Interviewer: What surface does this minibinder cover?

Designer: It lies across helices and loops of a four helix bundle protein from the Parcubacteria group, where aromatic and aliphatic side chains mix with charged ones. Every structure and outcome here is a computed view of that interface, not a measurement.

Interviewer: The target sequence is: MATIQKFEDLICWRKAKELTKFIYDISKYRNFDIDYGLKDQIRRAAVSVMSNVAEGFDRWTKYELINYFYIAKGSAGEVKSQLYVAYDNGYIDISKFRYGLNLCDECSRLIQSFVFKLKSGGKQGIQFKRIPRKDAAAEWLEAEKKRSGVKFPWETPP

The binder starts as: GSETKRKVLAQLKKLTDAIDSDASKEEIEKEFEEAFRLLEELFKEGENEFAEVIVDKLEIYVVLFELSGKLDKETAKRFKKTLQRFYALAQQ

Predicted structure:
């Protein structure tokens, strides 16, 4: 059976989803589960990687996408730091710790690779600044999507 | 005008749907070329500001399709060059 490639199979978003599932799985461990503060923080940071990648794809300009992608990359760094806290407190073993660090690093690498390819071949940082005249065009596109019912696979629900 | 803009939105939807399909690289290339043709129409109609946003989105799509394996590296490079020329035109 042929595998159909989907938006969710895109490398950076898929890796962020893998990270999120892993974080939810390990934060259910008895000693981790009762640390409500860390559990809440690490789960939110992991979900933030996924949501900011999706939001970046939902936007119309390169400037917006890059900003959201860097927020996602920062969130992957947060998860990485929080995994150190979990490991140092004995909530997860070395195997889970190393696996989680690898997922965080892969998310960060894939996000950066996308941004790099988007910037390469371009000449300047000018293309990556917010340009106010583009706001009206983006507004028209959003209104027309709403009016016509056109939806994109990665769109965030209202 | 508004008709060309609606055709552009429909064309972007076709490209997005091609990510989730078994479309050949040749079919995907044709859909990009149609998007470029519509972009030319936008410039002829004086819709330069709208066209700039479309250039941005198409550049994002070129990278997306290349990294997903649905556009080969040389075609992606060619399309990026075409889009950079459109971007320069929009700045005039």
């Amino acid at each position: 059976m042929a595998t159909i490639q989907k938006f969710e199979d895109l490398i950076c978003w898929r890796k962020a989803k893998e990270l999120t599932k892993f974080i939810y799985d390990i934060s259910k461990y008895r000693n981790f589960d009762i640390d409500y503060g860390l559990k809440d923080q690490i789960r939110r940071a992991a979900v933030s990687v996924m949501s900011n990648v999706a939001e970046g794809f939902d936007r119309w300009t390169k400037y917006e996408l890059i900003n959201y992608f860097y927020i996602a990359k920062g969130s992957a760094g947060e998860v990485k730091s929080q995994l150190y806290v979990a490991y140092d407190n004995g909530y997860i073993d070395i195997s889970k710790f190393r696996y989680g660090l690898n997922l965080c690093d892969e998310c960060s690498r894939l996000i950066q690779s996308f941004v790099f390819k988007l910037k390469s071949g371009g000449k300047q940082g000018i293309q990556f600044k917010r340009i106010p005249r583009k706001d009206a065009a983006a507004e028209w596109l959003e209104a027309e999507k709403k009016r016509s019912g056109v939806k994109f696979p990665w769109e965030t629900p209202p | 005008g508004s008709e060309t803009k609606r055709k552009v939105l429909a064309q972007l939807k076709k490209l997005t749907d091609a990510i989730d399909s078994d479309a050949s690289k040749e079919e995907i290339e044709k859909e990009f070329e149609e998007a470029f043709r519509l972009l030319e129409e936008l410039f002829k109609e004086g819709e330069n500001e709208f066209a700039e946003v479309i250039v941005d989105k198409l550049e994002i799509y070129v990278v997306l399709f290349e990294l997903s394996g649905k556009l080969d590296k040389e075609t992606a490079k060619r399309f990026k060059k075409t889009l950079q020329r459109f971007y320069a035109l929009a700045q005039q």

What happens with the binder swaps threonine 16 to lysine and valine 63 to alanine?

Designer: The modelled interface deteriorates sharply. In the parent sequence, meaning the best design so far, Thr16 on helix 1 touches target Phe152, Pro153 and Trp154, while Val63 on helix 3 meets target Phe114, Lys117 and Leu118. The mutant has no reliable placement, so lost packing is only a possible cause.

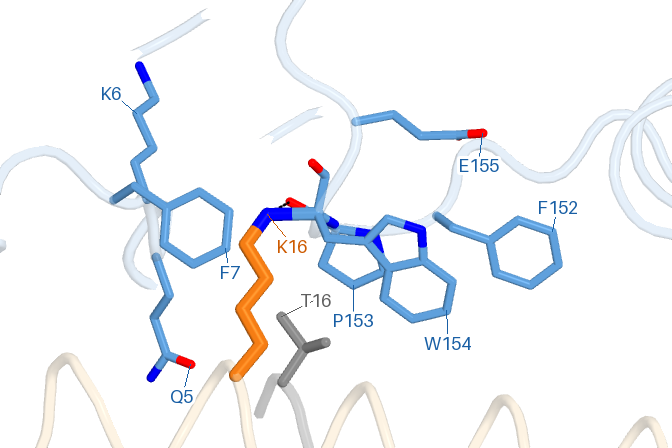
Threonine 16 to lysine near target Lys6, Phe152 and Trp154, with the old side chain gray, the new one orange and target residues blue. The close-ups each come from a single predicted structure, whose polar contacts are dashed; some don't hold up in repeat predictions, and the text doesn't count them.

Interviewer: And lysine 57 to leucine with leucine 64 to glutamate?

Designer: The calculation strongly disfavors them. On helix 3, Lys57 hydrogen-bonds to the target backbone at Phe57 and Arg59, and Leu64 rests against target Leu10, Phe57 and Phe114. The new geometry is uncertain, but leucine cannot make those bonds, and glutamate probably suits that oily patch poorly.

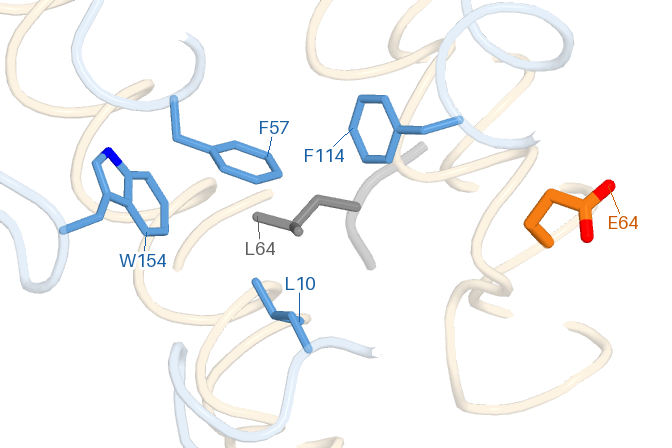
Leucine 64 to glutamate, overlaid on the parent pose beside target Leu10, Phe57 and Phe114.

Interviewer: What about threonine 16 to isoleucine and leucine 67 to glutamate?

Designer: This mutant is predicted to be beneficial and becomes the parent sequence. Glu67 on helix 3 keeps leucine's contacts with target Phe114 and Lys117 and adds a salt bridge to that lysine. Ile16 touches target Lys6 in place of threonine's partners. The charge pair plausibly helps, though either swap could contribute.

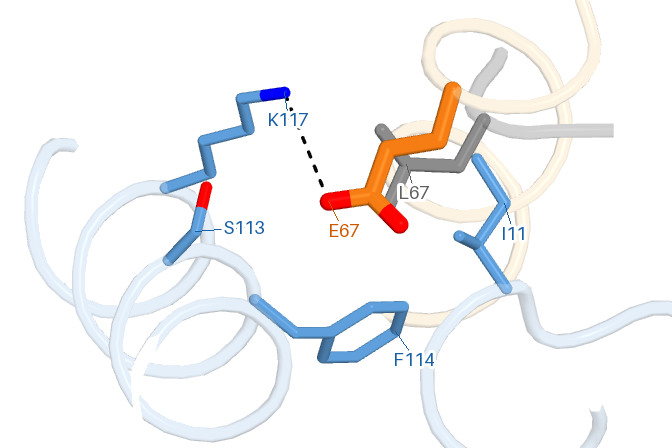
Leucine 67 to glutamate beside target Phe114 and Lys117.

Interviewer: How about aspartate 56 to glutamate with glutamate 67 to isoleucine?

Designer: They are predicted to be highly deleterious. Asp56 on helix 3 fits against target Thr61 and Lys62, hydrogen-bonding to the latter's backbone. No dependable pose emerges, but a longer side chain might strain that fit, and Ile67 cannot form the salt bridge.

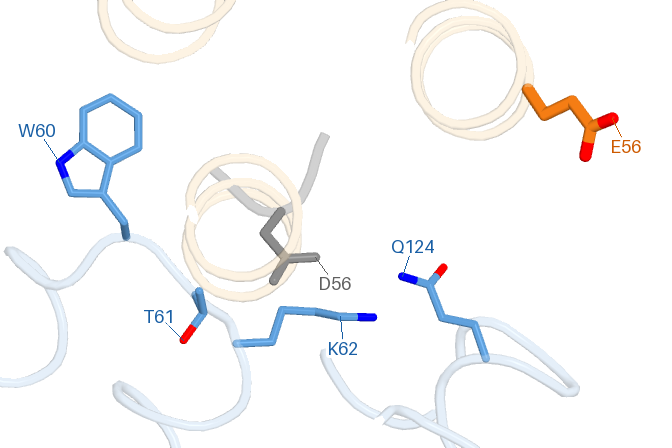
Aspartate 56 to glutamate, overlaid on the parent pose near target Thr61 and Lys62.

Interviewer: And leucine 9 to arginine with aspartate 56 to tyrosine?

Designer: The modelled interface deteriorates severely. Leu9 on helix 1 sits among target Leu141, Phe152 and Trp154. Arginine would bring charge there, and tyrosine might crowd the target loop Asp56 holds, though the mutant's position is too uncertain to tell.

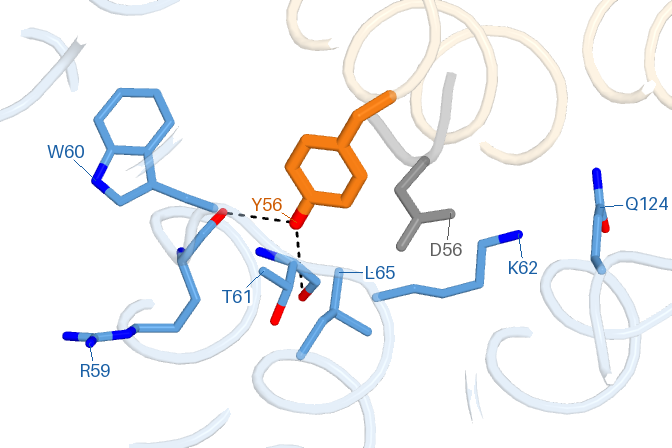
Aspartate 56 to tyrosine near target Trp60, Thr61 and Lys62.

Interviewer: What if leucine 9 to arginine comes with leucine 64 to isoleucine?

Designer: That is also heavily disfavored by the calculation. Arg9 pairs with target Glu144 and retains Phe152, but loses Leu141 and Trp154. Ile64 keeps target Leu10 and Phe57 while trading Asp9 for Phe114. The binder shifts, and its Ile60 leaves target Phe57. A new salt bridge apparently cannot offset the disruption.

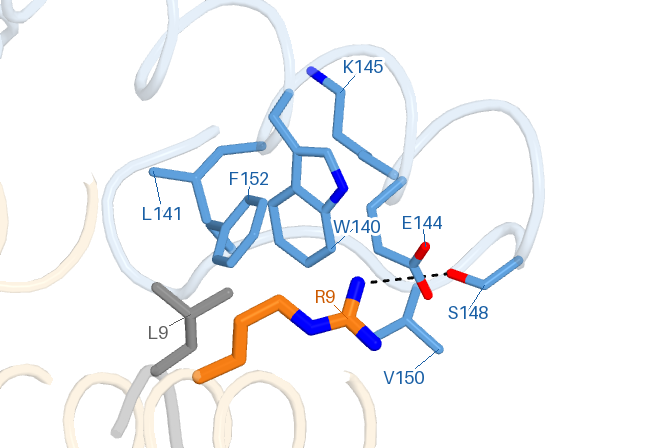
Leucine 9 to arginine among target Leu141, Glu144 and Phe152.

Interviewer: What about glutamate 59 to aspartate and glutamate 67 to aspartate?

Designer: The predicted effect is strongly deleterious. These helix 3 glutamates form salt bridges with target Lys62 and Lys117, respectively. Aspartate preserves charge but is shorter, so reach may matter, although there is no trustworthy pose to confirm it.

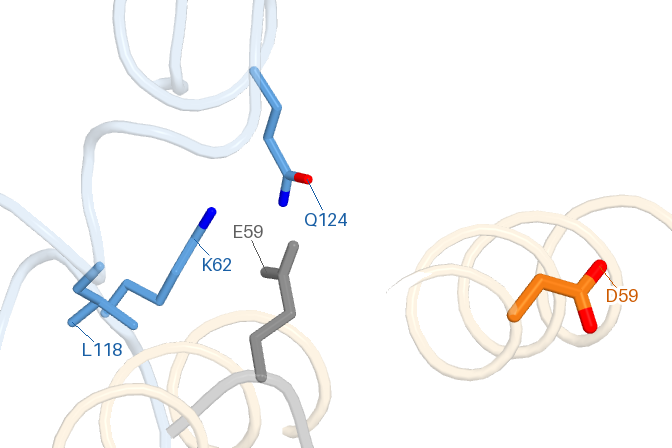
Glutamate 59 to aspartate, overlaid on the parent pose near target Lys62 and Leu118.

Interviewer: And phenylalanine 50 to tryptophan with glutamate 52 to aspartate?

Designer: The calculation disfavors this helix 3 pair. Phe50 touches target Ala137 and Trp140, whereas Trp50 keeps only Trp140, and binder Leu9 loses target Leu141. Asp52 gains a salt bridge to target Arg130 where glutamate has no consistent partner, but the lost packing may outweigh it.

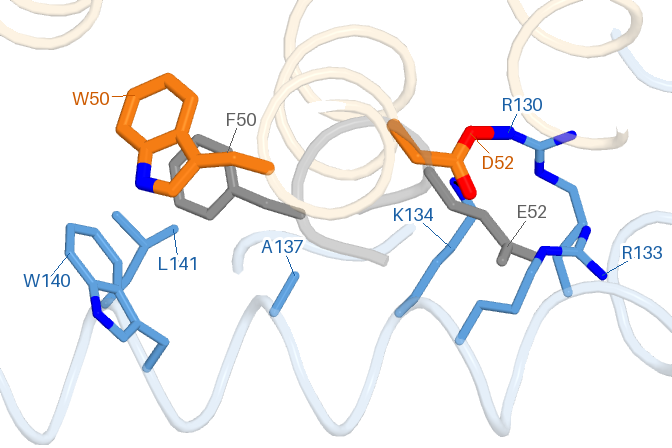
Phenylalanine 50 to tryptophan and glutamate 52 to aspartate near target Arg130, Ala137 and Trp140.

Interviewer: How do arginine 6 to leucine and glutamate 67 to leucine fare?

Designer: The modelled interface deteriorates greatly. Arg6 on helix 1 pairs with target Glu144, as Glu67 does with target Lys117. Leucines can make neither salt bridge, which may be why the mutant cannot be placed reliably.

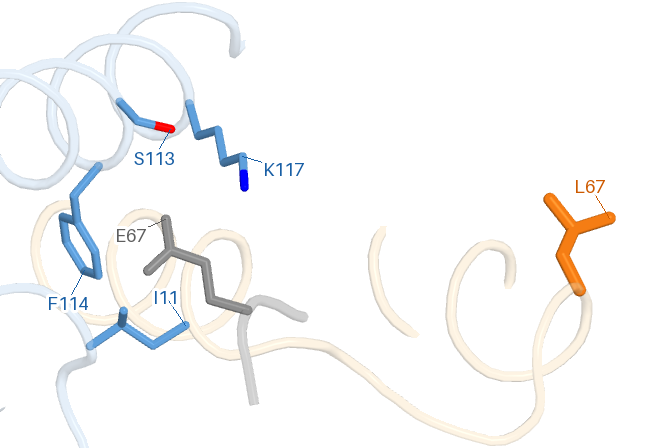
Glutamate 67 to leucine, overlaid on the parent pose beside target Phe114 and Lys117.

Interviewer: And isoleucine 19 to arginine with tyrosine 87 to lysine?

Designer: They are predicted to be very deleterious. On helix 1, Arg19 keeps isoleucine's contact with target Asp9 and adds a salt bridge. On helix 4, Tyr87 only grazes target Lys129, while Lys87 lies near target Lys62. Repulsion between those lysines could contribute, but neither swap is isolated.

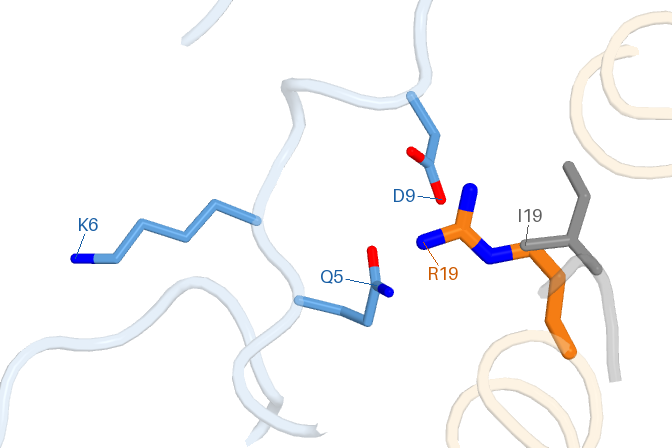
Isoleucine 19 to arginine near target Gln5, Lys6 and Asp9.

Interviewer: What about leucine 9 to glutamate with aspartate 56 to glutamate?

Designer: This mutant is disfavored by the calculation. Glu9 retains target Phe152 and Trp154 but loses Leu141. Glu56 keeps the backbone bond to target Lys62 but loses Thr61. Both seem to fit less completely than the residues they replace.

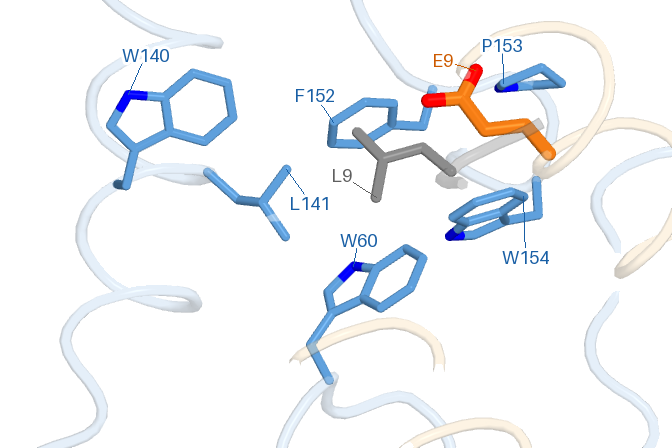
Leucine 9 to glutamate among target Leu141, Phe152 and Trp154.

Interviewer: And lysine 57 to methionine with valine 63 to phenylalanine?

Designer: The modelled interface deteriorates drastically, leaving no credible pose. Methionine lacks the amino group that bonds to the target backbone, and phenylalanine may be too large for valine's place against target Phe114, Lys117 and Leu118.

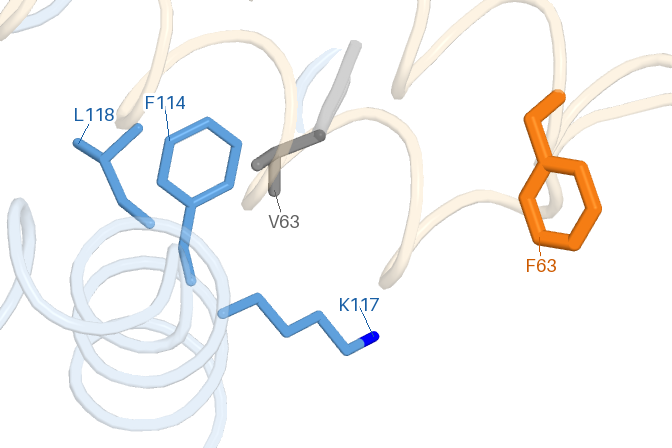
Valine 63 to phenylalanine, overlaid on the parent pose against target Phe114, Lys117 and Leu118.

Interviewer: What comes of phenylalanine 50 to tyrosine and lysine 80 to glutamate?

Designer: They are predicted to be neutral, so the parent sequence stays. Tyr50 keeps target Ala137 and Trp140 and adds Leu141. On helix 4, Glu80 gives up lysine's backbone bond to target Lys117 and touches Gly121. The effects may cancel, or both may be small.

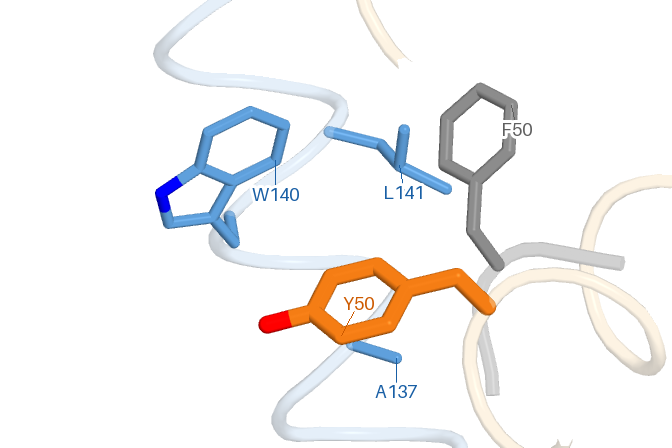
Phenylalanine 50 to tyrosine beside target Ala137, Trp140 and Leu141.

Interviewer: And leucine 9 to glycine with lysine 13 to histidine?

Designer: The calculation disfavors them. His13 on helix 1 keeps lysine's contact with target Pro153, adds Lys151 and Phe152, and hydrogen-bonds to the Lys151 backbone. Gly9, however, only brushes the target, and losing leucine's bulk probably costs more than histidine supplies.

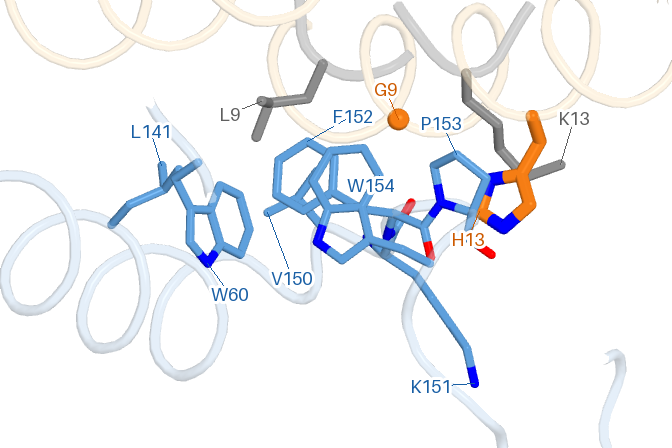
Lysine 13 to histidine and leucine 9 to glycine near target Lys151, Phe152 and Pro153.

Interviewer: How about serine 2 to glutamate with valine 63 to phenylalanine?

Designer: That is predicted to be severely deleterious, with no clear binding arrangement. Ser2 on helix 1 hardly reaches target Trp140, whereas Val63 is well packed. Both mutants containing Phe63 fare badly, which suggests crowding without proving it.

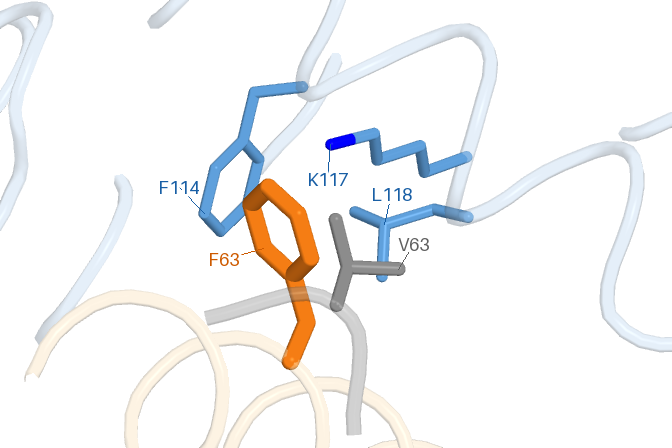
Valine 63 to phenylalanine beside target Phe114, Lys117 and Leu118.

Interviewer: And lysine 5 to leucine with tyrosine 87 to asparagine?

Designer: The modelled interface improves, and both swaps are kept. Leu5 on helix 1 lies against target Trp140, as lysine does, and may suit the ring better. Asn87 replaces tyrosine's glancing touch with no lasting contact. Binder Leu9 trades target Leu141 and Phe152 for Trp60, Glu144 and Lys145, but shifts similarly in the neutral mutant, so the contacts do not fully explain the gain.

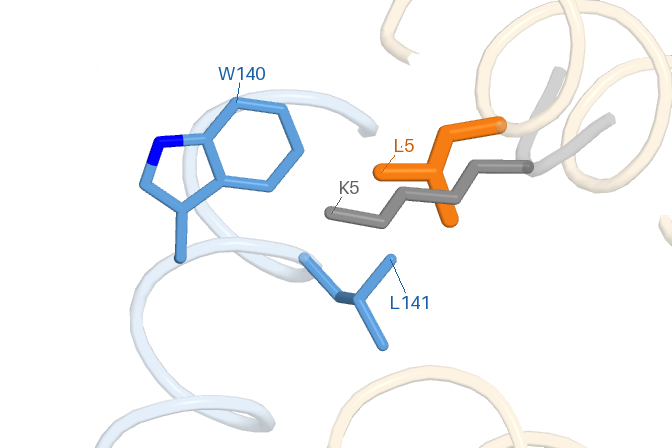
Lysine 5 to leucine beside target Trp140 and Leu141.

Interviewer: Which design is best overall?

Designer: The one carrying Leu5, Ile16, Glu67 and Asn87, which the calculation strongly favors over the start and places with confidence. Its sequence is: GSETLRKVLAQLKKLIDAIDSDASKEEIEKEFEEAFRLLEELFKEGENEFAEVIVDKLEIYVVLFEESGKLDKETAKRFKKTLQRFNALAQQ

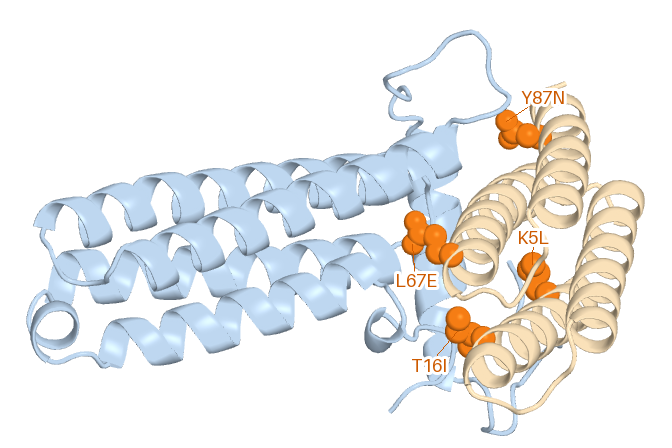
The whole final complex, with the target pale blue, the binder pale orange and side chains that differ from the start as orange spheres.

Interviewer: So what does this target want from a binder?

Designer: The predictions favor an interface carried by helix 3. Binder Phe50, Val53 and Ile54 cover the region around target Leu141, while aliphatic Ile60, Val63 and Leu64 cover target Phe57, Phe114 and Leu118. Binder Asp56 and Lys57 supply hydrogen bonds to the target backbone, and glutamates at 59 and 67 reach target Lys62 and Lys117. On helix 1, the favored design has hydrophobic side chains at 5, 9 and 16.

Because the swaps come in pairs, individual lessons remain inferences. Still, the predictions favor avoiding charge or glycine at binder position 9, a bulky ring at 63, nonpolar replacements at 57, larger residues at 56, and shortened or missing acids opposite those target lysines.